# Mutating a minibinder against a lysozyme inhibitor domain

The target is the C-type lysozyme inhibitor domain-containing protein of Pararobbsia silviterrae.

Target sequence: MRLAATDASAEPSAVVPVPVADVPVAPPPGGKRVSLTFPQLKVVSRSVVTYQCEGGRELGVAYLNTDNQQSFAIIRLDGRHLVFVNVLSGSGARYAADKYIWWTKGNDGNLYDLTQGENGPAVAKDCKAITR

Starting binder sequence: DIIKLSPDQVEYYASMIRRLQRKLDEKYGVEEDDEIFFSYLIALAQIRQRARRGKLSKDDIELLAAIAEQLENQ

Computed backbone of the complex, before any changes:
């Protein structure tokens, strides 16, 4: 746990304007481990739901809970993963990522782009969970 | 311990995070069963939001470097 002793950077970071990762950090020496589990947040449950959306699009959504009781939805869209954070909703479940909203009610879902307003076209519309 | 970022540093870290995200996107699908993959995605998303607000902790910077080492030394 480095939080209490975080800061060698307090003195070395005496307002050095260059990014730390750019110059003096050679890649960590080979024996150094990734031991920072609290910034990574441990995933304690996951499920994946496949949706079939209007126009024949399929959308895979991974729903994840972490050990700090946060809920996430991860959607792969156009070759990239978008990480959505669950937010409070009066109806259904809403997940937000930057300008996007993934909003589900039962087996239905829609993916919206907030920059298009509430009347803009959905990025993925009328998605239905595929059950087996 | 929070490090305030200049606009150039904000762009530097945004570019680094984008590069690391791309490597994850190329390596994994959403149905992947690798817990470390999801942990990296969540970490990058959270650090990105803090960087956009112009502030990163030393732990954020160290975690970025560790993720970069894992993804770019292959």
């Amino acid at each position: 746990m480095r939080l209490a002793a975080t800061d060698a950077s307090a003195e070395p970071s005496a307002v050095v304007p260059v990014p730390v990762a750019d110059v003096p950090v050679a890649p960590p020496p080979g024996g150094k481990r990734v031991s920072l589990t609290f910034p990574q947040l441990k995933v304690v449950s996951r499920s994946v739901v496949t949706y079939q959306c209007e126009g024949g699009r399929e959308l895979g959504v991974a729903y994840l809970n972490t050990d700090n009781q946060q809920s996430f939805a991860i959607i792969r869209l156009d070759g990239r993963h978008l990480v959505f954070v669950n937010v409070l909703s009066g109806s259904g479940a809403r997940y937000a990522a930057d300008k996007y909203i993934w909003w589900t009610k039962g087996n239905d879902g829609n993916l919206y782009d907030l920059t298009q307003g509430e009347n803009g076209p959905a990025v993925a519309k009328d998605c239905k969970a595929i059950t087996r | 311990d929070i490090i305030k970022l200049s606009p150039d540093q904000v762009e530097y870290y945004a570019s680094m995070i984008r590069r690391l995200q791309r490597k994850l996107d190329e390596k994994y699908g959403v149905e992947e069963d690798d817990e470390i993959f999801f942990s990296y995605l969540i970490a990058l998303a959270q650090i990105r939001q803090r960087a956009r607000r112009g502030k990163l902790s030393k732990d954020d910077i160290e975690l970025l470097a560790a993720i970069a080492e894992q993804l770019e030394n292959q």

All structures and binding outcomes here are computational predictions, not laboratory measurements.

## Design 1: Y12W and R52K

The starting binder is the first working design. Its Tyr12, in helix 1, has no lasting target contact, while Arg52, in helix 2, forms a salt bridge with target Asp98. Together, Y12W and R52K leave predicted binding about the same. Trp12 finds no stable partner either, and Lys52 keeps the charge and the bridge, which probably explains the tolerance. Neither mutation is kept.

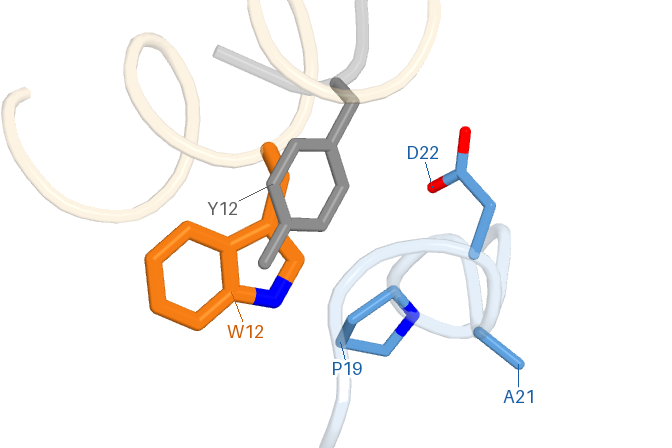
Y12W near target Pro19, Ala21 and Asp22, with the old side chain gray, the new one orange and target residues blue. The close-ups each come from a single predicted structure, whose polar contacts are dashed; the text follows the consensus of the predictions, so the two can differ.

## Design 2: L41F

Binder Leu41, in helix 2, rests against target Ile74 and His81. Replacing it with phenylalanine is predicted to impair binding, so leucine stays. No reliable bound arrangement emerges, leaving no contacts to explain the loss.

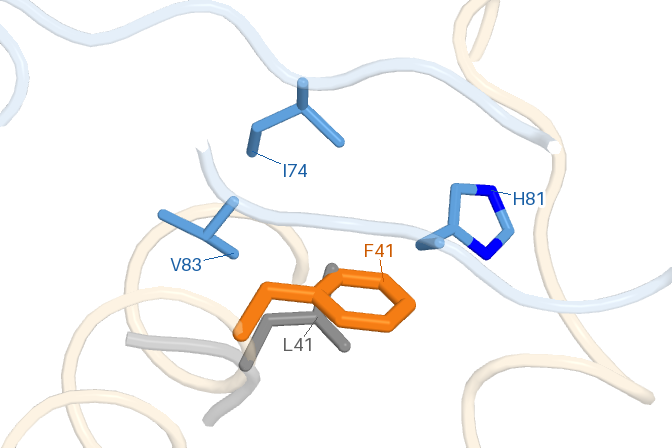
L41F beside target Ile74, His81 and Val83.

## Design 3: V30A, E35Q, Y40E and I42R

Binder loop residue Val30 lies over target Gly60, Val61, Ala62 and Ile74. In helix 2, Glu35 grazes target Val43 and Arg46, Tyr40 grazes target Gln40, and Ile42 sits against target Leu41 and Phe72.

The four mutations are predicted to impair binding severely and are dropped. The binder cannot be placed with confidence. Shrinking one hydrophobic contact and putting a charge into another are plausible causes, though neither is isolated.

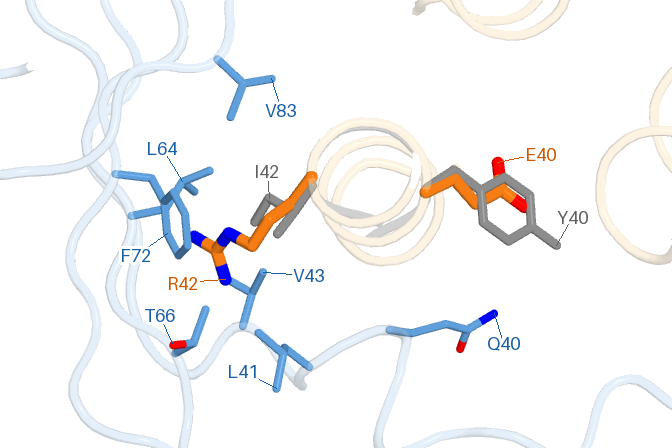
I42R and Y40E with target residues including Gln40, Leu41 and Phe72.

## Design 4: D1I

Asp1, at the binder's amino terminus, makes no consistent contact with the target. Predicted binding is essentially unchanged by D1I. Although the binder repositions, Ile1 also stays off the interface, the likely reason its chemistry matters little. Asp1 is retained.

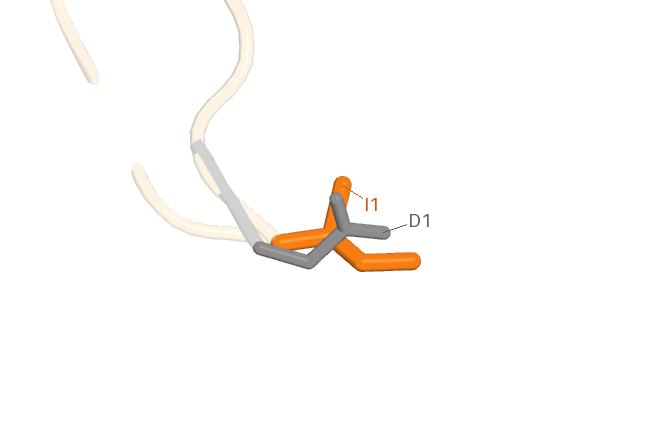
D1I, with no target residue near enough to draw.

## Design 5: D1V, Q21L, D25L and E35P

In binder helix 1, Gln21 and Asp25 both hydrogen-bond to the backbone of target His81. Asp25 also bonds to that histidine's side chain, has a backbone hydrogen bond with target Arg76, and touches target Gly79 and Arg80. Binder Asp1 is free, and Glu35 only brushes the target.

This combination is predicted to impair binding greatly, gives no dependable complex and is discarded. Leucine side chains cannot hydrogen-bond, and proline restricts the backbone, so several mutations could share the blame.

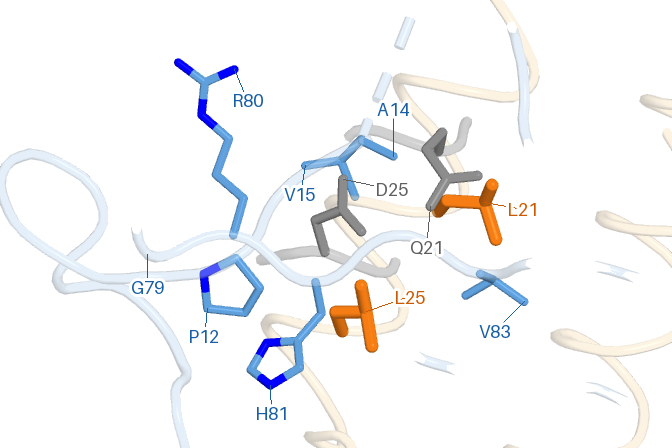
D25L and Q21L with target residues including Gly79, Arg80 and His81.

## Design 6: K27R and E35D

Binder Lys27, in helix 1, has no regular partner, and Glu35 lies at the fringe of target Val43 and Arg46. These two charge-preserving mutations are predicted to improve binding, and both enter the working design.

With the binder repositioned, Asp35 contacts target Val43 and forms a salt bridge with target Arg46, while Arg27 remains unengaged. The bridge is the likelier source of the gain, although neither mutation is tested alone.

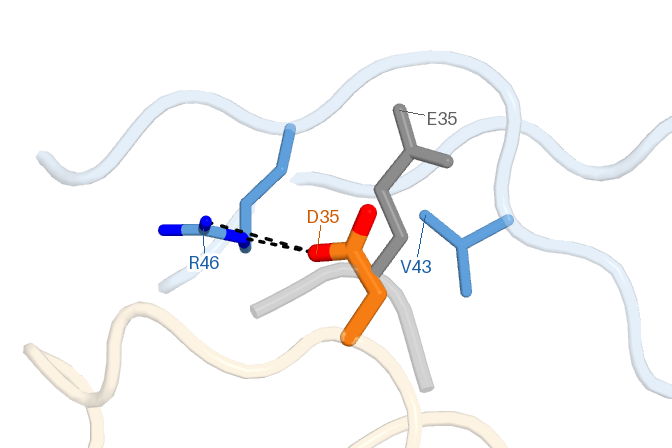
E35D beside target Val43 and Arg46.

## Design 7: D35E, F37M, L63Y and Q70E

In binder helix 2, Asp35 engages target Val43 and Arg46, and Phe37 leans on target His81. In helix 3, Leu63 skims target Gln40 and Gln70 has no stable contact. Mutating all four is predicted to improve binding, making this the working design.

Tyr63 now lies against target Phe38, and the restored Glu35 keeps the salt bridge, so either acid can form it. Met37 hardly reaches target His81, Glu70 stays free, and binder Val30 gains target Val48, Val61 and Ala62. The aromatic pairing and fuller loop packing may both help.

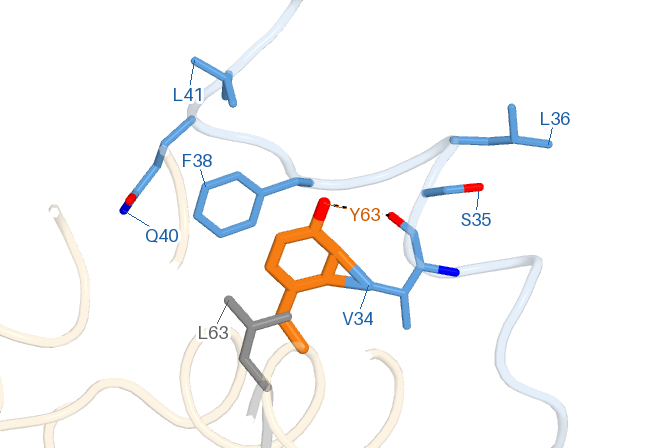
L63Y with target residues including Leu36, Phe38 and Gln40.

## Design 8: D33Q

Binder loop residue Asp33 forms a salt bridge with target Arg46 and touches target Val48. A neutral glutamine here is predicted to impair binding sharply, so Asp33 remains.

Gln33 loses both contacts and merely brushes target His81. Binder Val30 also leaves target Val48, Ala62 and Ile74, and a bridge from binder Arg48 to target Asp98 does not compensate. The aspartate appears to anchor the loop over its hydrophobic patch.

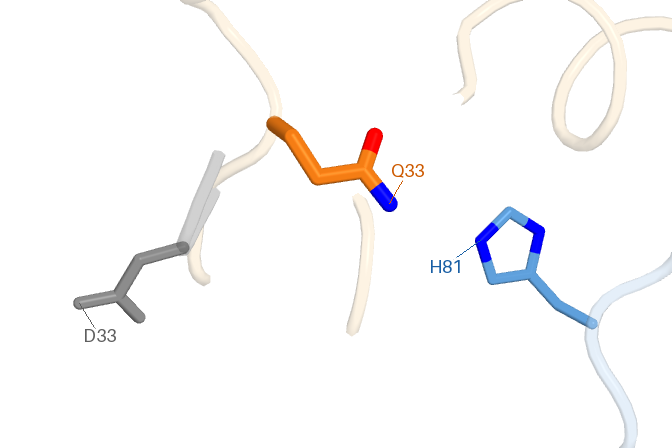
D33Q with target His81.

## Design 9: D25N

Binder Asp25 hydrogen-bonds with target His81 and Arg76 and rests against target Arg80. Asparagine has nearly the same shape but no charge. The exchange is predicted to impair binding severely and is not kept.

With no trustworthy complex to inspect, the reason is an inference: the site probably needs a carboxylate, which accepts hydrogen bonds through both oxygens and complements the nearby arginines.

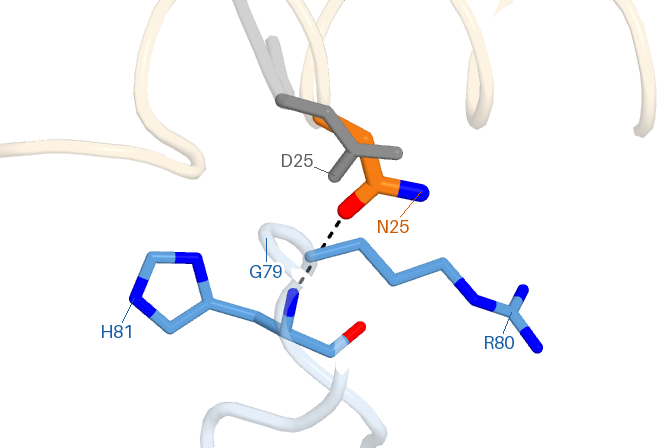
D25N beside target Gly79, Arg80 and His81.

## Design 10: L41Y and E70Q

Binder Leu41 contacts target Ile74 and His81, while Glu70 has no steady partner. This pair of mutations makes little difference to predicted binding, and the working design stands.

Tyr41 touches and hydrogen-bonds to target His81, and binder Gln70 grazes target Arg33. Binder Gln46 and Tyr63 gain contacts, but Gln21, Asp25 and Tyr28 lose backbone hydrogen bonds. The hydroxyl may offset the cost of a ring, which would explain why phenylalanine fares worse, though the other sequence differences cloud that comparison.

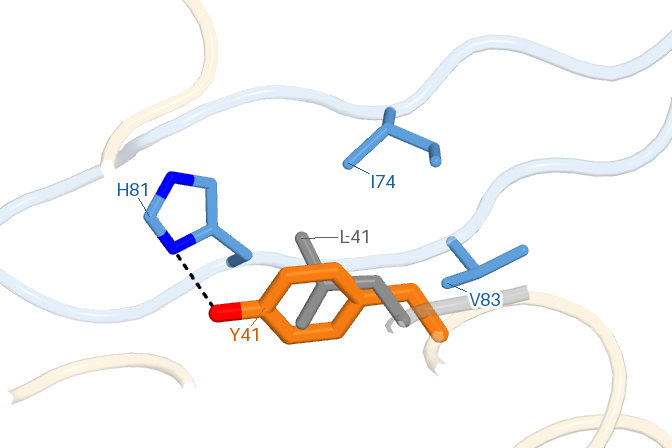
L41Y beside target Ile74, His81 and Val83.

## Design 11: F38P and Y40N

Binder Phe38, in helix 2, nestles among target Arg46, Val48, Ala62, Leu64 and Ile74, whereas Tyr40 has no lasting contact. The two mutations are predicted to impair binding greatly and are set aside. No convincing complex forms in the prediction. Proline is the stronger suspect, because it removes a well-surrounded ring and can disrupt the helix.

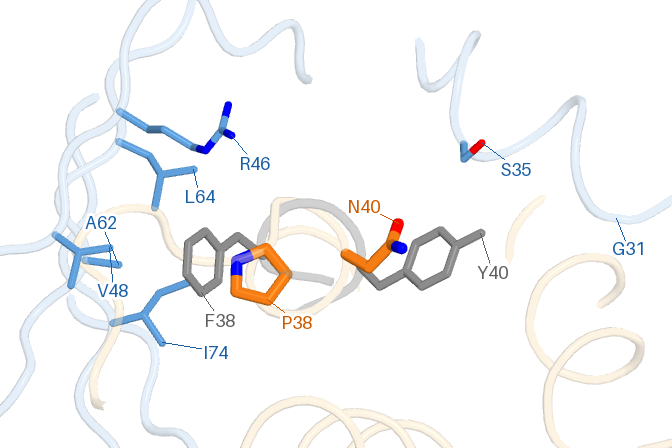
F38P and Y40N with target residues including Val48, Ala62, Leu64 and Ile74.

## Design 12: E11V, D33P, Q46F and Y63F

Binder Glu11, in helix 1, is unengaged, and Asp33 bridges to target Arg46. Binder Gln46, in helix 2, skims target Gln70 and Phe72, and Tyr63 meets target Phe38. As a set, the mutations are predicted to impair binding heavily, and none is kept.

Val11 stays free, Phe46 contacts target Phe38 and Phe72, and Phe63 covers target Leu36, Thr37 and Phe38. Pro33, however, loses the bridge and moves to target His81, while binder Val30 loses packing. The resemblance to D33Q suggests that the added hydrophobic contacts cannot replace the loop's anchor.

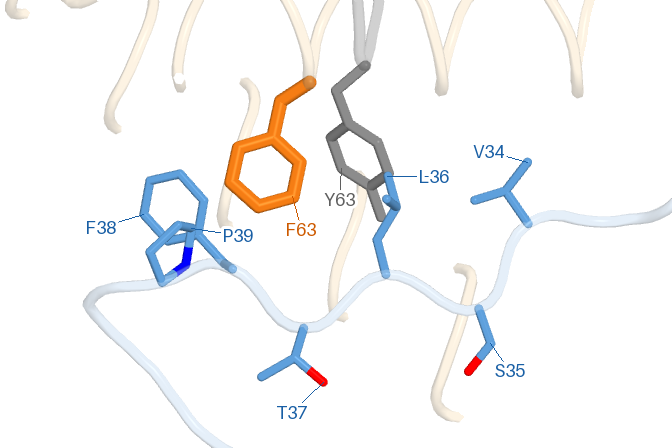
Y63F with target residues including Leu36, Thr37 and Phe38.

## Design 13: S39I

Binder Ser39, in helix 2, only just reaches target Leu41 and Val43. Isoleucine in its place is predicted to improve binding and joins the working design.

Ile39 packs against both residues, probably because a larger nonpolar side chain suits them better than a small hydroxyl. The binder also resettles, bringing its Ile36 against target Arg33 and its Glu70 into a salt bridge with that arginine, which may add to the gain.

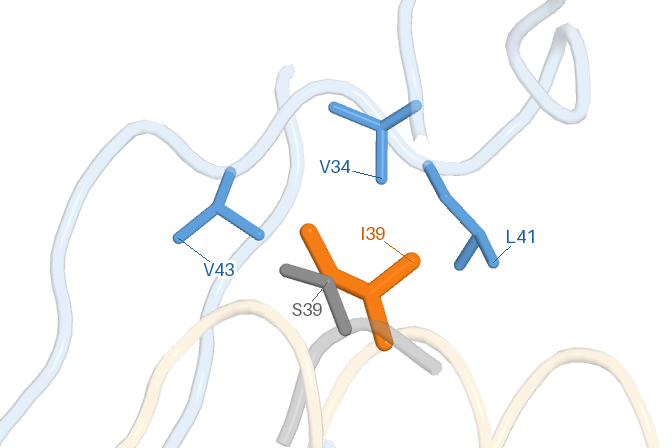
S39I beside target Val34, Leu41 and Val43.

## Design 14: A45H

Binder Ala45, in helix 2, touches target Val83. With histidine here, predicted binding holds about level, and alanine is retained. His45 keeps the same contact, suggesting spare room but little to gain. Elsewhere, binder Tyr28 trades a hydrogen bond with target Arg76 for one with target Arg33, and binder Ala65 leaves target Pro27.

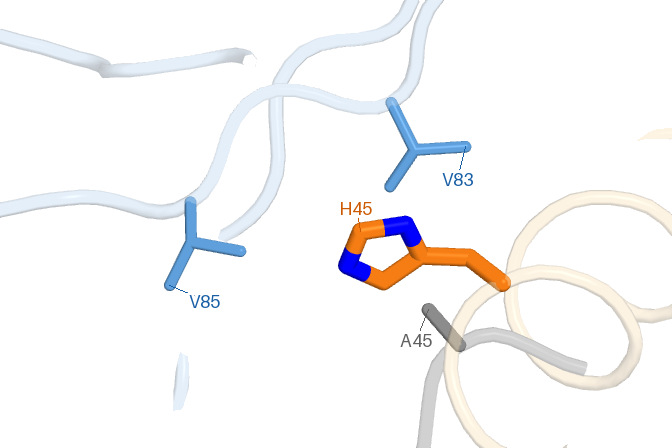
A45H beside target Val83 and Val85.

## Design 15: S15T, F38Y, I42A and A43G

Binder Ser15, in helix 1, grazes target Glu11. In helix 2, Phe38 fills the patch around target Ala62, Ile42 contacts target Leu41, Leu64, Phe72 and Ile74, and Ala43 touches target Phe38.

These mutations are predicted to impair binding severely and are rejected. The binder's placement is uncertain, but a buried hydroxyl at 38, a cavity at 42 and a helix-weakening glycine at 43 could each contribute.

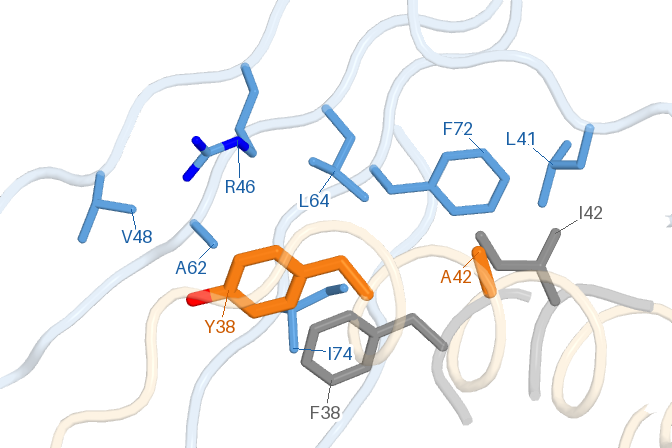
F38Y and I42A with target residues including Leu41, Ala62, Leu64 and Phe72.

## Design 16: F38L and Q46R

Binder Phe38 spans target Arg46, Val48, Ala62, Leu64 and Ile74, while binder Gln46 lightly touches target Phe38, Gln40, Gln70 and Phe72. Changing both is predicted to impair binding greatly, so the working design is unaltered.

Leu38 retains only target Ala62, Leu64 and Ile74, and the binder's new Arg46 scarcely meets target Leu41. Reduced packing is a likely factor, but this design alone cannot apportion the loss.

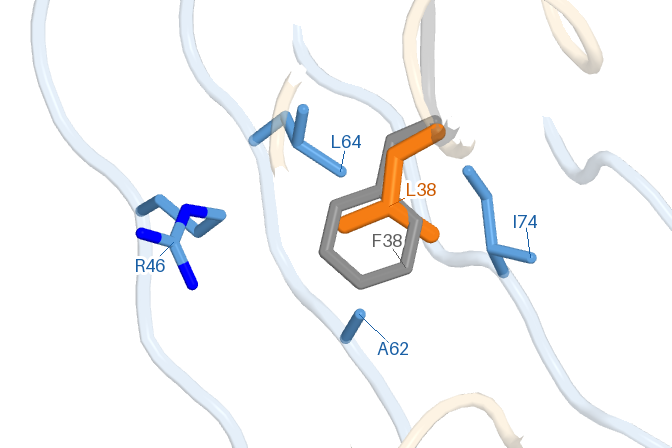
F38L with target Arg46, Ala62, Leu64 and Ile74.

## Design 17: F38L

Binder Phe38, with the same contacts, now becomes leucine while Gln46 stays. The single mutation is predicted to impair binding, though less than the pair, and is not kept.

Leu38 reaches target Arg46, Ala62, Leu64 and Ile74 but misses Val48, and binder Val30, Ile36 and Ile47 lose contacts. Leucine apparently underfills the site. The milder outcome suggests that Q46R adds its own cost in the pair.

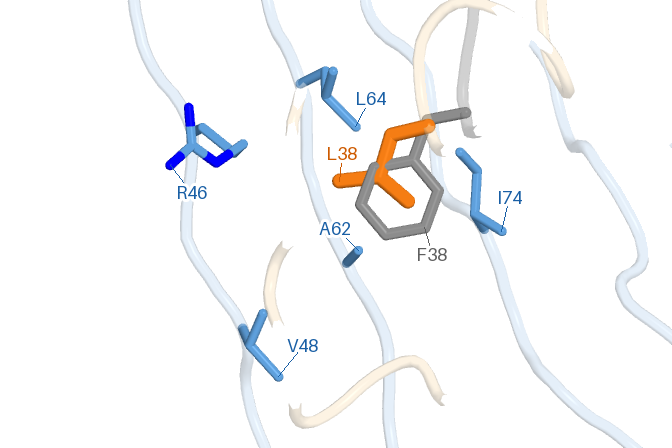
F38L with target Arg46, Val48, Ala62, Leu64 and Ile74.

## The final design: K27R, F37M, S39I, L63Y and Q70E

Design 13 is the best overall. It is predicted to bind far better than the starting binder, with a confidently modelled interface.

Final binder sequence: DIIKLSPDQVEYYASMIRRLQRKLDERYGVEEDDEIMFIYLIALAQIRQRARRGKLSKDDIEYLAAIAEELENQ

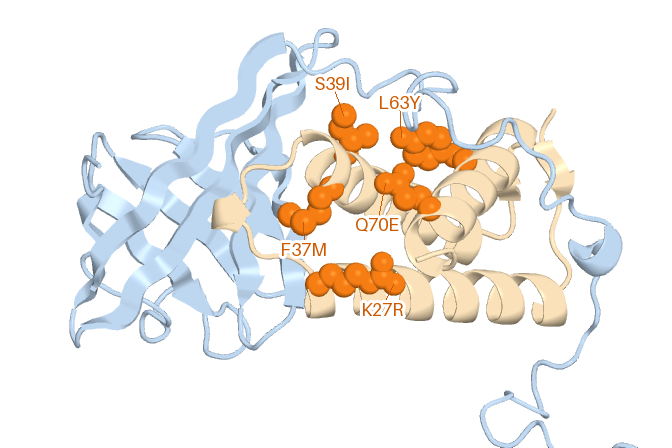
The final complex, with the target pale blue, the binder pale orange and side chains that differ from the start as orange spheres.

## What this target wants from a binder

The predictions favor acidic anchors around a hydrophobic center. Binder Asp25 serves target His81 and Asp33 serves target Arg46, and an amide at either position is very costly. An acid at binder position 35 can engage the same arginine.

In the center, they favor phenylalanine at binder position 38 and isoleucine at 39, supported by aliphatic Val30, Leu41 and Ile42, although positions 30 and 42 are only mutated in groups. In helix 3, Tyr63 against target Phe38 and Glu70 beside target Arg33 extend the modelled interface, but their separate contributions are unknown.

The changes to avoid are neutralizing the anchors, shrinking binder Phe38 and placing phenylalanine at 41. Less directly, the predictions warn against arginine at binder position 42 or 46 and proline or glycine in helix 2. The mutations tried at positions 1, 12, 45 and 52 offer no clear gain in predicted binding.